Interviewer: One phenylalanine stands out on this target, the Tail fiber protein: a broad aromatic ring on a strand where most neighbours are small alanines. Here are the two chains, each numbered from its first residue.
Target: MEVAPASASVSGNGASEVLHTVNIPPGETWLVAVVGAGSTSASGSYLPQIRIGDAATPQNSGHFAAAAIMSESGDVVFISLSGGSSSFTGHVYTVKM
Starting binder: SKEKYEALLLVENIIYDDAEEIVKEIEDDGDEEDEKMKKDIRENADKAVKQLRKQFEEYLKKQ

Co-folded model of the target and the binder:
Amino acid sequence: MEVAPASASVSGNGASEVLHTVNIPPGETWLVAVVGAGSTSASGSYLPQIRIGDAATPQNSGHFAAAAIMSESGDVVFISLSGGSSSFTGHVYTVKM
Amino acid sequence: SKEKYEALLLVENIIYDDAEEIVKEIEDDGDEEDEKMKKDIRENADKAVKQLRKQFEEYLKKQ
Repeated sequence: MEVAPASASVSGNGASEVLHTVNIPPGETWLVAVVGAGSTSASGSYLPQIRIGDAATPQNSGHFAAAAIMSESGDVVFISLSGGSSSFTGHVYTVKM
Repeated sequence: SKEKYEALLLVENIIYDDAEEIVKEIEDDGDEEDEKMKKDIRENADKAVKQLRKQFEEYLKKQ
């Protein structure tokens, strides 16, 4: 068994949500994290959010955001961005338990 | 669970390491806005780690 992260880069801009989906296999529990930073060009806030069904992590605001959650089989995980004309780049990490 | 704690620590370290990489990119001009941004970055990373650890501890109690 290996304890190593898998990662993906996530980018978005404008007011729309940026979505990244993680499908957790049946019988597994994963740790999922997102870390991201946006453009320093002044406007907007970045609210990375990890969603499992109807439940979501609390949102953070600012030019940097991080969120992490522990998730079980069958879950779909999203990353969303809220803000004006700003761009953001982030990373999603998954670690199998 | 030794392996579960290793996974938790790995994710915590990733979050803190990425936060510090962003902090390094902020110019060190002595500007109050720059220092506030560095503080906010570190606080956001710490909040994420604390939330994850709380969920992890709740998970272990339910085992």
That ring is Phe64. What meets it in the starting design?

Designer: Four binder residues: Ala19 and Ile22 on helix 1, Ile41 and Asn44 on helix 2. Asn44 also hydrogen-bonds to the Phe64 backbone. The rest of the two-helix binder runs along neighbouring strands, towards Pro5 and Leu31 on one side and Met70 and Met97 on another. Keep in mind that every structure and binding effect we discuss is a computed prediction; none of it has been measured.

Interviewer: Take Leu8Phe + Ile41Met + Leu52Ala. Is this mutant predicted to weaken or strengthen the binder's grip?

Designer: Neither; the predicted grip is essentially unchanged, so the working design stays as it is. On helix 1, Phe8 rests on target Leu31, which Leu8 only grazes. On helix 2, Met41 keeps Phe64, while Ala52 holds Ala68 but gives up Ile69. The larger side chain at 8 may offset the smaller one at 52.

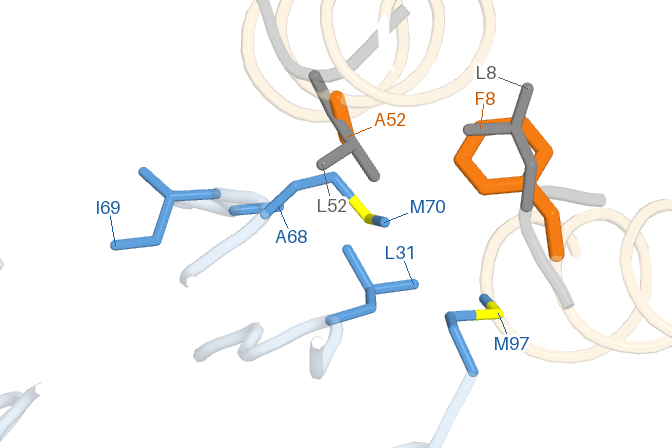
Leu8Phe and Leu52Ala near target residues Leu31, Ala68 and Ile69, with old side chains in gray, new ones in orange and the target's residues in blue. Throughout, dashed lines are the polar contacts of just the one model drawn; a bond that most other predictions lack is treated as absent in the text.

Interviewer: I'm tempted to drop Ala7Phe + Leu8Trp + Asn44Ser from the panel. Would that mean missing a better predicted binder?

Designer: No, drop it; predicted binding falls sharply. Phe7 gains Met1 and Val3 at the target's start, but Trp8 finds no lasting partner. Ser44 still touches Phe64, yet loses Asn60 and the hydrogen bond to the Phe64 backbone. Serine is shorter than asparagine, which probably explains the lost reach, though the three edits can't be separated.

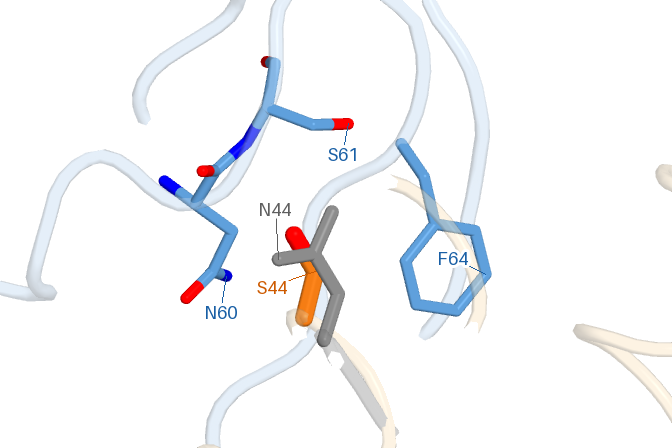
Asn44Ser beside target residues Asn60, Ser61 and Phe64.

Interviewer: What is Ile15Tyr + Ile41Arg + Gln51Tyr expected to do to the strength of the complex?

Designer: Weaken it badly, by prediction. In the working design, Ile15 sits against target Ala33 and Val35, Ile41 against Phe64, and Gln51 against Pro58. The mutant has no reliably predicted placement, so its new contacts can't be read. One plausible problem is bulk: tyrosine is much larger than the isoleucine it replaces at 15.

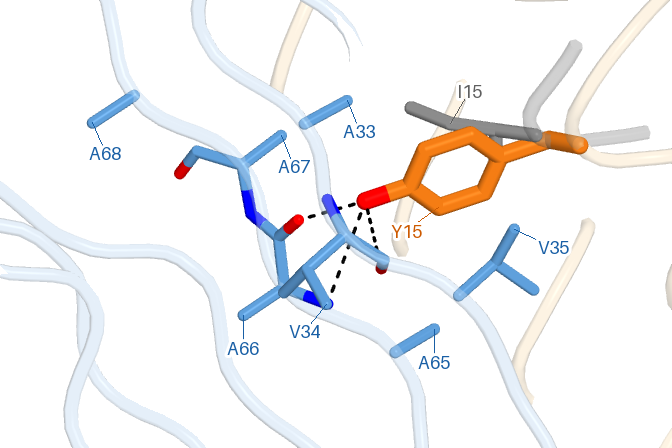
Ile15Tyr facing target residues Ala33, Val35 and Ala66.

Interviewer: Does Glu3Tyr + Val11Leu + Ile15Pro make this binder stickier to the target, on prediction?

Designer: No, far less sticky. The edits replace Glu3, which touches target Met1; Val11, which covers Leu31 and Val95; and Ile15, on Ala33 and Val35. Again the modelled mutant doesn't settle into a trustworthy position. Proline tends to disrupt a helix, so Ile15Pro is a reasonable suspect, but no more than that.

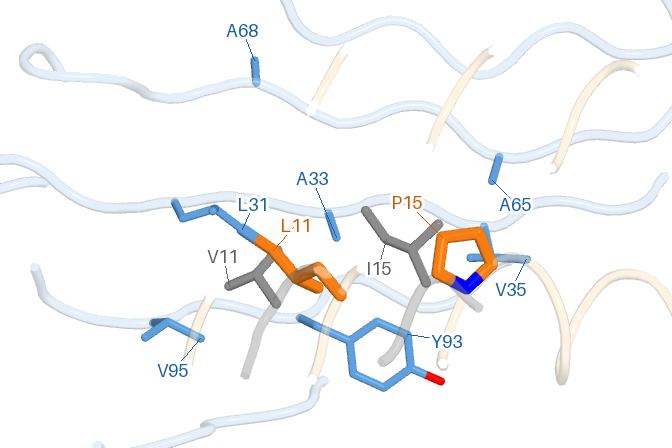
Val11Leu and Ile15Pro near target residues Leu31, Ala33, Val35 and Val95.

Interviewer: What's the predicted effect of Leu10Gln + Ile14Val + Leu52Ile on binding?

Designer: Negative. On helix 1, Gln10 keeps target Pro5 but loses Val3 and Ala4, and Val14 keeps Tyr93 but loses Pro5. On helix 2, Ile52 trades Ile69 for Leu31 while holding Ala68. A polar glutamine is probably a poorer match than leucine for that greasy patch around Pro5.

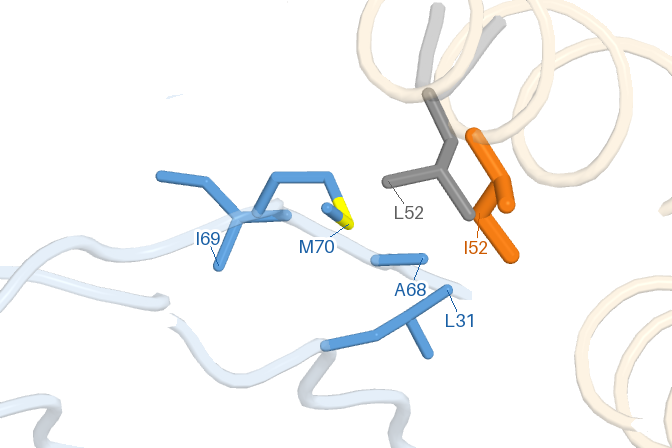
Leu52Ile near target residues Leu31, Ala68 and Ile69.

Interviewer: Is Ala7Leu + Ile15Leu + Ala48Pro tolerated without loss of predicted affinity?

Designer: Yes, tolerated, with predicted affinity about unchanged, so nothing carries forward. Leu7 makes firm contact with target Val3, Val95 and Met97, where Ala7 only brushes them. Leu15 spreads thinly over Ala33, Val35 and their neighbours, losing the firmer hold of isoleucine. Pro48 keeps Ala66 and Ala67 and adds Ala68. The extra greasy surface at 7 may make up for the looser fit at 15.

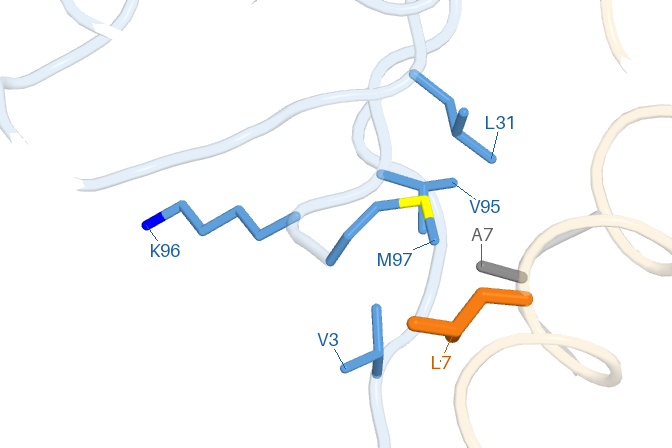
Ala7Leu near target residues Val3, Val95 and Met97.

Interviewer: Consider Ile15Lys + Asn44Ile + Gln55Leu. Is it predicted to weaken or strengthen the binder's grip?

Designer: Weaken it, by a large margin. Before the edits, Ile15 covers target Ala33 and Val35, while Asn44 and Gln55 hydrogen-bond to the backbones of Phe64 and Met70. Isoleucine and leucine side chains can't make those bonds, and lysine brings charge to a nonpolar spot. Any of these could hurt, but the predicted pose is too uncertain to show which does.

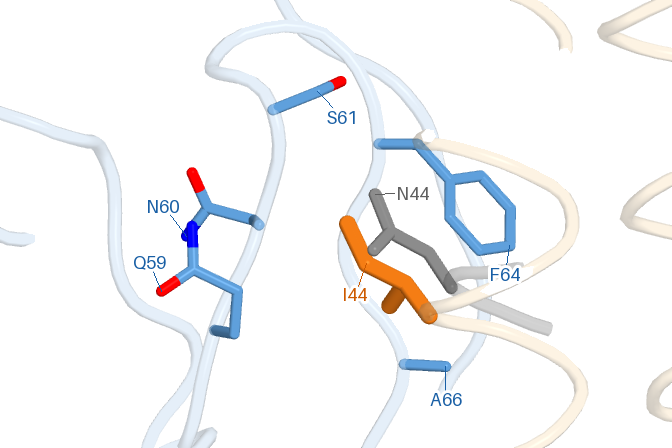
Asn44Ile near target residues Asn60, Ser61 and Phe64.

Interviewer: Suppose I drop Lys4Pro + Glu6Leu + Leu8Met. Would I miss a better predicted binder?

Designer: No, predicted binding is about the same. Near the start of helix 1, Pro4 still rests on target Met97, Leu6 grazes Val3 much as Glu6 does, and Met8 gains Leu31. Elsewhere, Asn44 picks up a hydrogen bond to the Ser61 backbone, while Glu3 lets go of Met1, Ile15 of Ala33 and Ala48 of Ala67. Gains and losses may simply balance. The working design stands.

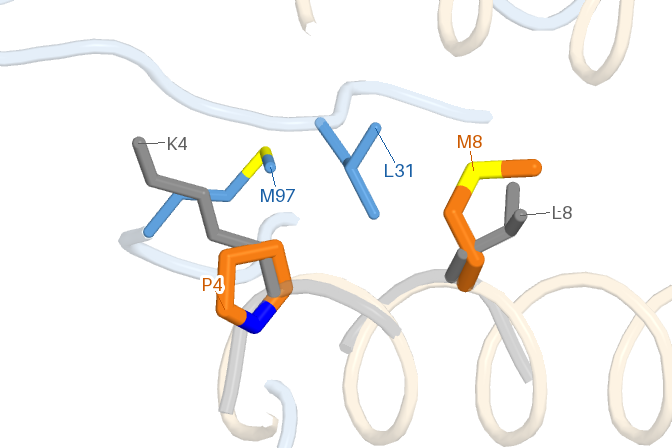
Lys4Pro and Leu8Met near target residues Leu31 and Met97.

Interviewer: And Ile15Gln + Gln55Met + Tyr59Gln: what should it do to the strength of the complex?

Designer: Weaken it greatly, by prediction. Ile15 gives up its place on target Ala33 and Val35, Gln55 its hydrogen bond to the Met70 backbone, and Tyr59 its aromatic cover over Thr29, Met70 and Met97. The mutant's pose isn't dependable. Polar glutamine is likely a poor substitute at both 15 and 59, though the trial can't weigh one against the other.

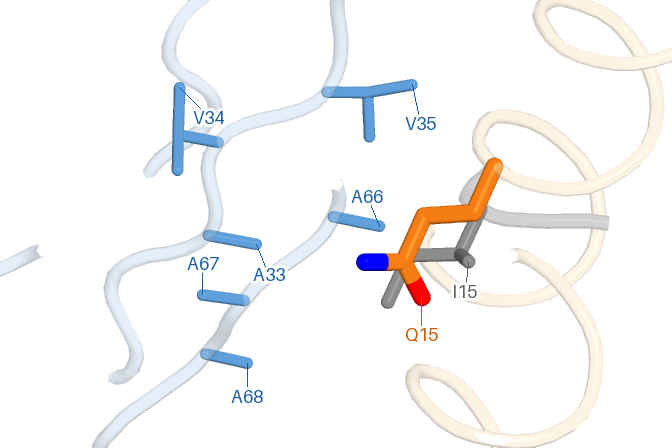
Ile15Gln facing target residues Ala33, Val35 and Ala66.

Interviewer: Would Glu3Arg + Ile22Tyr + Gln51Ser make the binder stickier, according to the predictions?

Designer: Yes, stickier, and all three edits enter the working design. Late in helix 1, Ile22 touches target Ala37 and Phe64. Tyr22 keeps both, adds Gly36 and hydrogen-bonds to the Ala37 backbone. Arg3 and Ser51 have only faint contacts, with Ser51 giving up Pro58, while Gln55 gains a hydrogen bond to the Ala68 backbone. Tyrosine's ring and hydroxyl plausibly help, but the gain belongs to the trio.

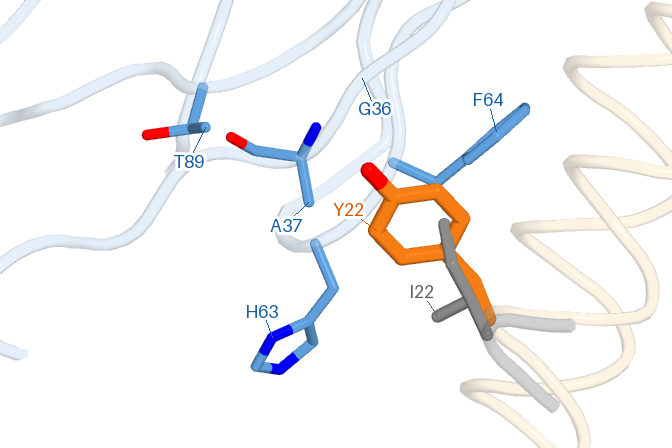
Ile22Tyr near target residues Gly36, Ala37 and Phe64.

Interviewer: What's the predicted effect of Lys4Gln + Leu10Arg + Ala48Leu on binding?

Designer: Negative, and strongly so. Gln4 keeps target Met97, and Leu48 adds Ala68 to Ala66 and Ala67. Arg10, however, holds only Pro5, losing Val3 and Ala4. Val11 also slips off Val95 and Ile15 off Ala33. A charged side chain among nonpolar residues is a likely liability, though the other edits may share the blame.

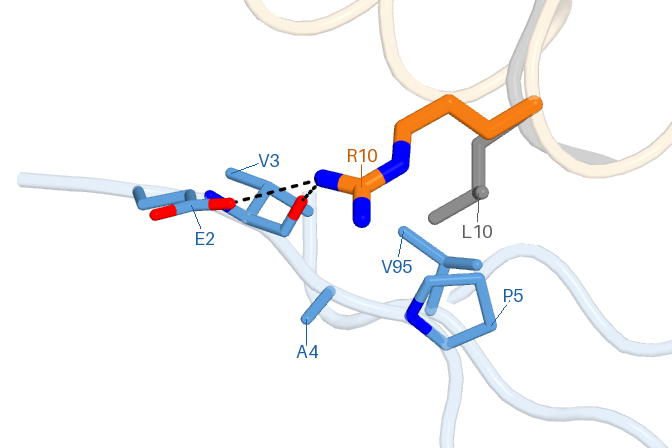
Leu10Arg near target residues Val3, Ala4 and Pro5.

Interviewer: Is Ala7Ser + Ala19Thr + Leu52Lys tolerated without loss of predicted affinity?

Designer: No, much of the predicted affinity is lost. Ser7 brushes fewer target residues than Ala7, and Thr19 stays on Phe64. Lys52 still reaches Leu31 and Ala68 but leaves Ile69. Beyond the edited positions, Ile15 loses Ala33, Tyr22 its hydrogen bond to the Ala37 backbone, and Tyr59 its contact with Met97. Lysine's charge probably sits badly on this nonpolar strand.

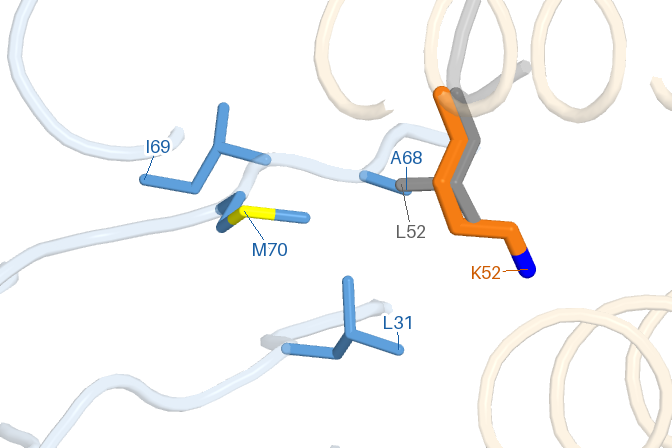
Leu52Lys near target residues Leu31, Ala68 and Ile69.

Interviewer: Now Leu10Met + Ile15Val + Gln55Leu. Does the prediction show a weaker or stronger grip?

Designer: Weaker. Met10 keeps target Val3, Ala4 and Pro5, so contacts there don't account for the drop. Val15 merely skims Val35 and Ala66, and Leu55 stays on Ile69 without the hydrogen bonds Gln55 makes to the backbones of Ala68 and Met70. The shorter side chain at 15 and the lost polar group at 55 are both plausible causes.

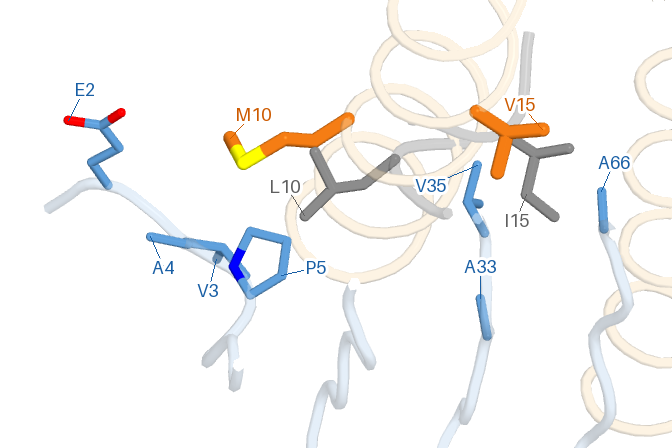
Leu10Met and Ile15Val near target residues Val3, Pro5, Ala33 and Val35.

Interviewer: I could leave out Ala19Arg + Ala45Tyr + Phe56His. Would I lose a better predicted binder?

Designer: No, leave it out; predicted binding declines. Arg19 loses Ala19's contact with target Phe64. On helix 2, Tyr45 gains Val35 and Ala65, but His56 only grazes Met97 and no longer covers Met70. Tyr22 also drops its hydrogen bond to the Ala37 backbone. Arginine's size and charge probably suit the crowded spot by Phe64 less well than alanine does.

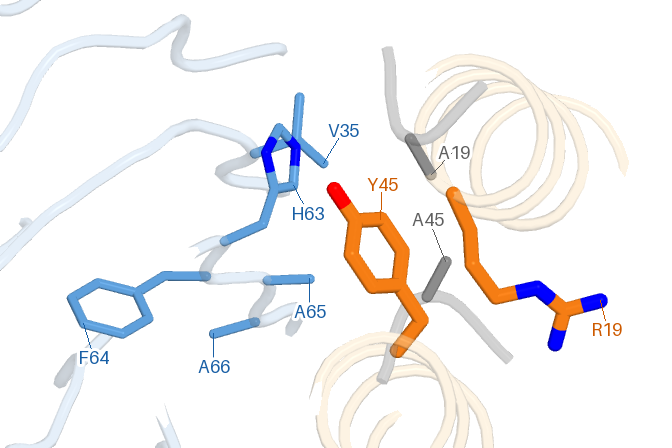
Ala19Arg and Ala45Tyr near target residues Val35, Phe64 and Ala65.

Interviewer: What would you expect Tyr22Phe + Ala48Lys + Leu52Val to do to the strength of the complex?

Designer: The predictions have it much weaker. Phe22 keeps target Gly36 and Ala37 but loses Phe64 and the hydrogen bond to the Ala37 backbone, having no hydroxyl. Lys48 keeps Ala66 but not Ala67, and Val52 has only glancing contacts where Leu52 holds Ala68 and Ile69. Losses at all three positions could contribute.

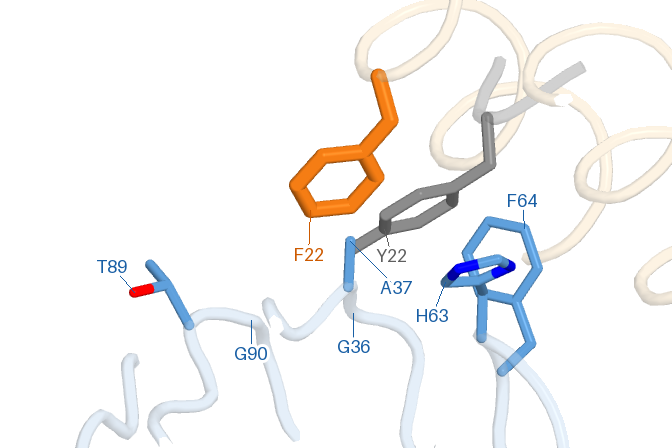
Tyr22Phe near target residues Gly36, Ala37 and Phe64.

Interviewer: Does Val11Met + Ile41Ala + Lys62Arg come out stickier to the target in the predictions?

Designer: Yes, stickier, so these three edits join the working design. In mid-helix 1, Met11 keeps target Leu31 and Val95 and adds Val32, Ala33, Tyr93 and Thr94. Ala41 still meets Phe64 despite its smaller size. Near the end of helix 2, Arg62 forms a salt bridge with Glu72, where Lys62 has no steady partner. Tyr22 trades Gly36 and its hydrogen bond for His63, so that bond isn't essential to the improvement. Methionine's longer side chain and the new charge pairing both fit the result, but neither is isolated.

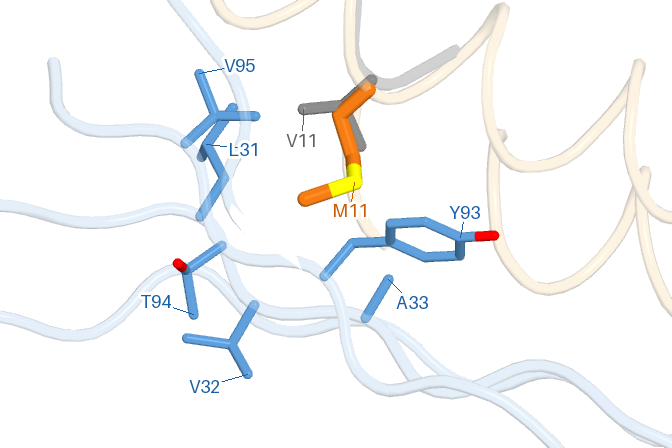
Val11Met near target residues Leu31, Val32, Ala33, Tyr93 and Val95.

Interviewer: How should Glu6Leu + Leu10Val + Asp18Ser affect predicted binding?

Designer: Neutral. Leu6 gains firm contact with target Met1 and Val3. Val10 keeps Val3 and Pro5 but loses Ala4 and Val95. Ser18 stays on Val35 and adds Phe64, yet gives up Tyr93 and the hydrogen bond Asp18 makes to it. Arg3 gains a hydrogen bond to the Lys96 backbone. The new contacts may cover the losses, but the working design remains unchanged.

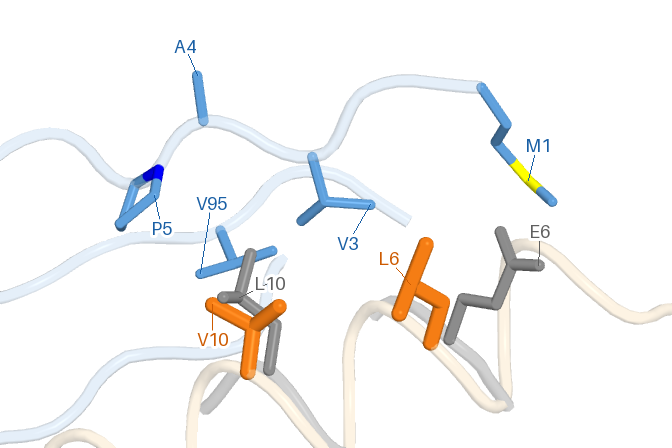
Glu6Leu and Leu10Val near target residues Met1, Val3, Pro5 and Val95.

Interviewer: Is Arg3Gln + Ala41Pro + Lys47Met tolerated without loss of predicted affinity?

Designer: No, some predicted affinity is lost. Yet the contacts barely change: Gln3 still grazes target Val3 but not Met1, Pro41 stays on Phe64, and Met47 loses a faint touch on Asn60. They don't explain the decline, and the trial doesn't single out an edit.

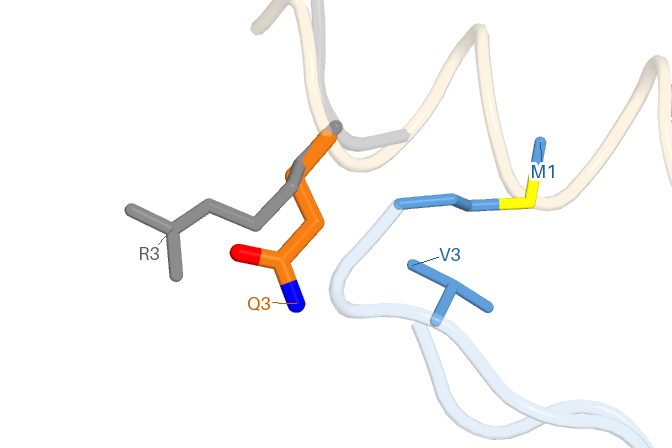
Arg3Gln near target residues Met1 and Val3.

Interviewer: Lys4Met + Ile15Gly + Tyr59Gln: a weaker or stronger predicted grip?

Designer: Much weaker. The working design has Lys4 on target Met97, Ile15 on Ala33 and Val35, and Tyr59 across Thr29, Met70, Glu72 and Met97. No dependable pose emerges for the mutant. Glycine leaves position 15 without a side chain, and glutamine removes the ring at 59, so lost nonpolar contact is a likely factor.

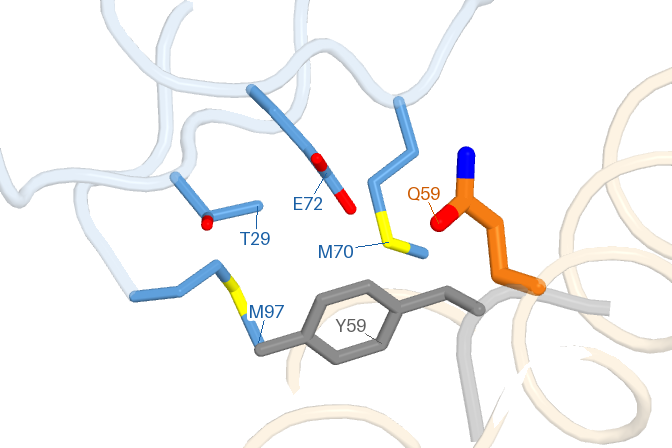
Tyr59Gln near target residues Thr29, Met70, Glu72 and Met97.

Interviewer: Which design ends up with the best prediction?

Designer: The one carrying Glu3Arg + Val11Met + Ile22Tyr + Ile41Ala + Gln51Ser + Lys62Arg. It is predicted to bind better than the starting design, with a confidently modelled interface.
Final binder: SKRKYEALLLMENIIYDDAEEYVKEIEDDGDEEDEKMKKDARENADKAVKSLRKQFEEYLKRQ

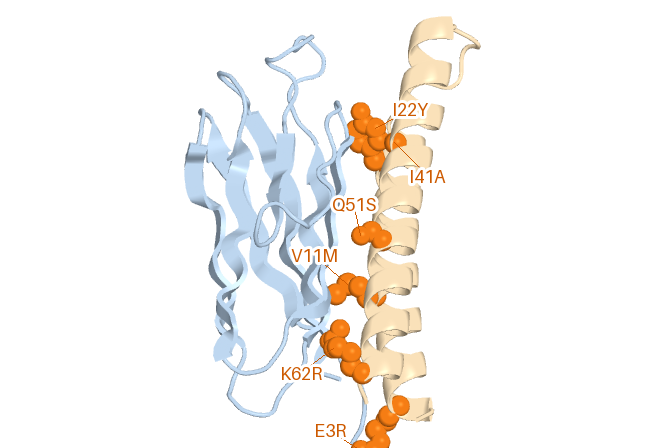
The whole final complex, with the target in pale blue, the binder in pale orange and the side chains that differ from the start as orange spheres.

Interviewer: So what does this target want from a binder?

Designer: The predictions favor a nonpolar seam along helix 1. Position 15 wants a branched, greasy side chain: isoleucine is the safest choice, leucine is tolerated in one combination, and every mutant with a polar residue, tyrosine, proline or glycine there falls sharply. Position 10 favors leucine or perhaps valine, with glutamine and arginine both in losing mutants. Methionine at 11 gives broad cover from Leu31 to Val95. Around Phe64, small residues suit 19 and 41, and tyrosine suits 22.

On helix 2, the predictions favor keeping asparagine at 44 and glutamine at 55, whose side chains bond to the target's backbone; every replacement tried sits in a losing mutant. Leucine at 52 looks safest, though alanine passes once. Aromatic residues at 56 and 59 cover Met70 and Met97, and arginine at 62 can pair with Glu72. Avoid placing charge against the nonpolar strands, especially at 10, 15 and 52. Since edits always come in threes, treat each of these as a strong hint, not an isolated effect.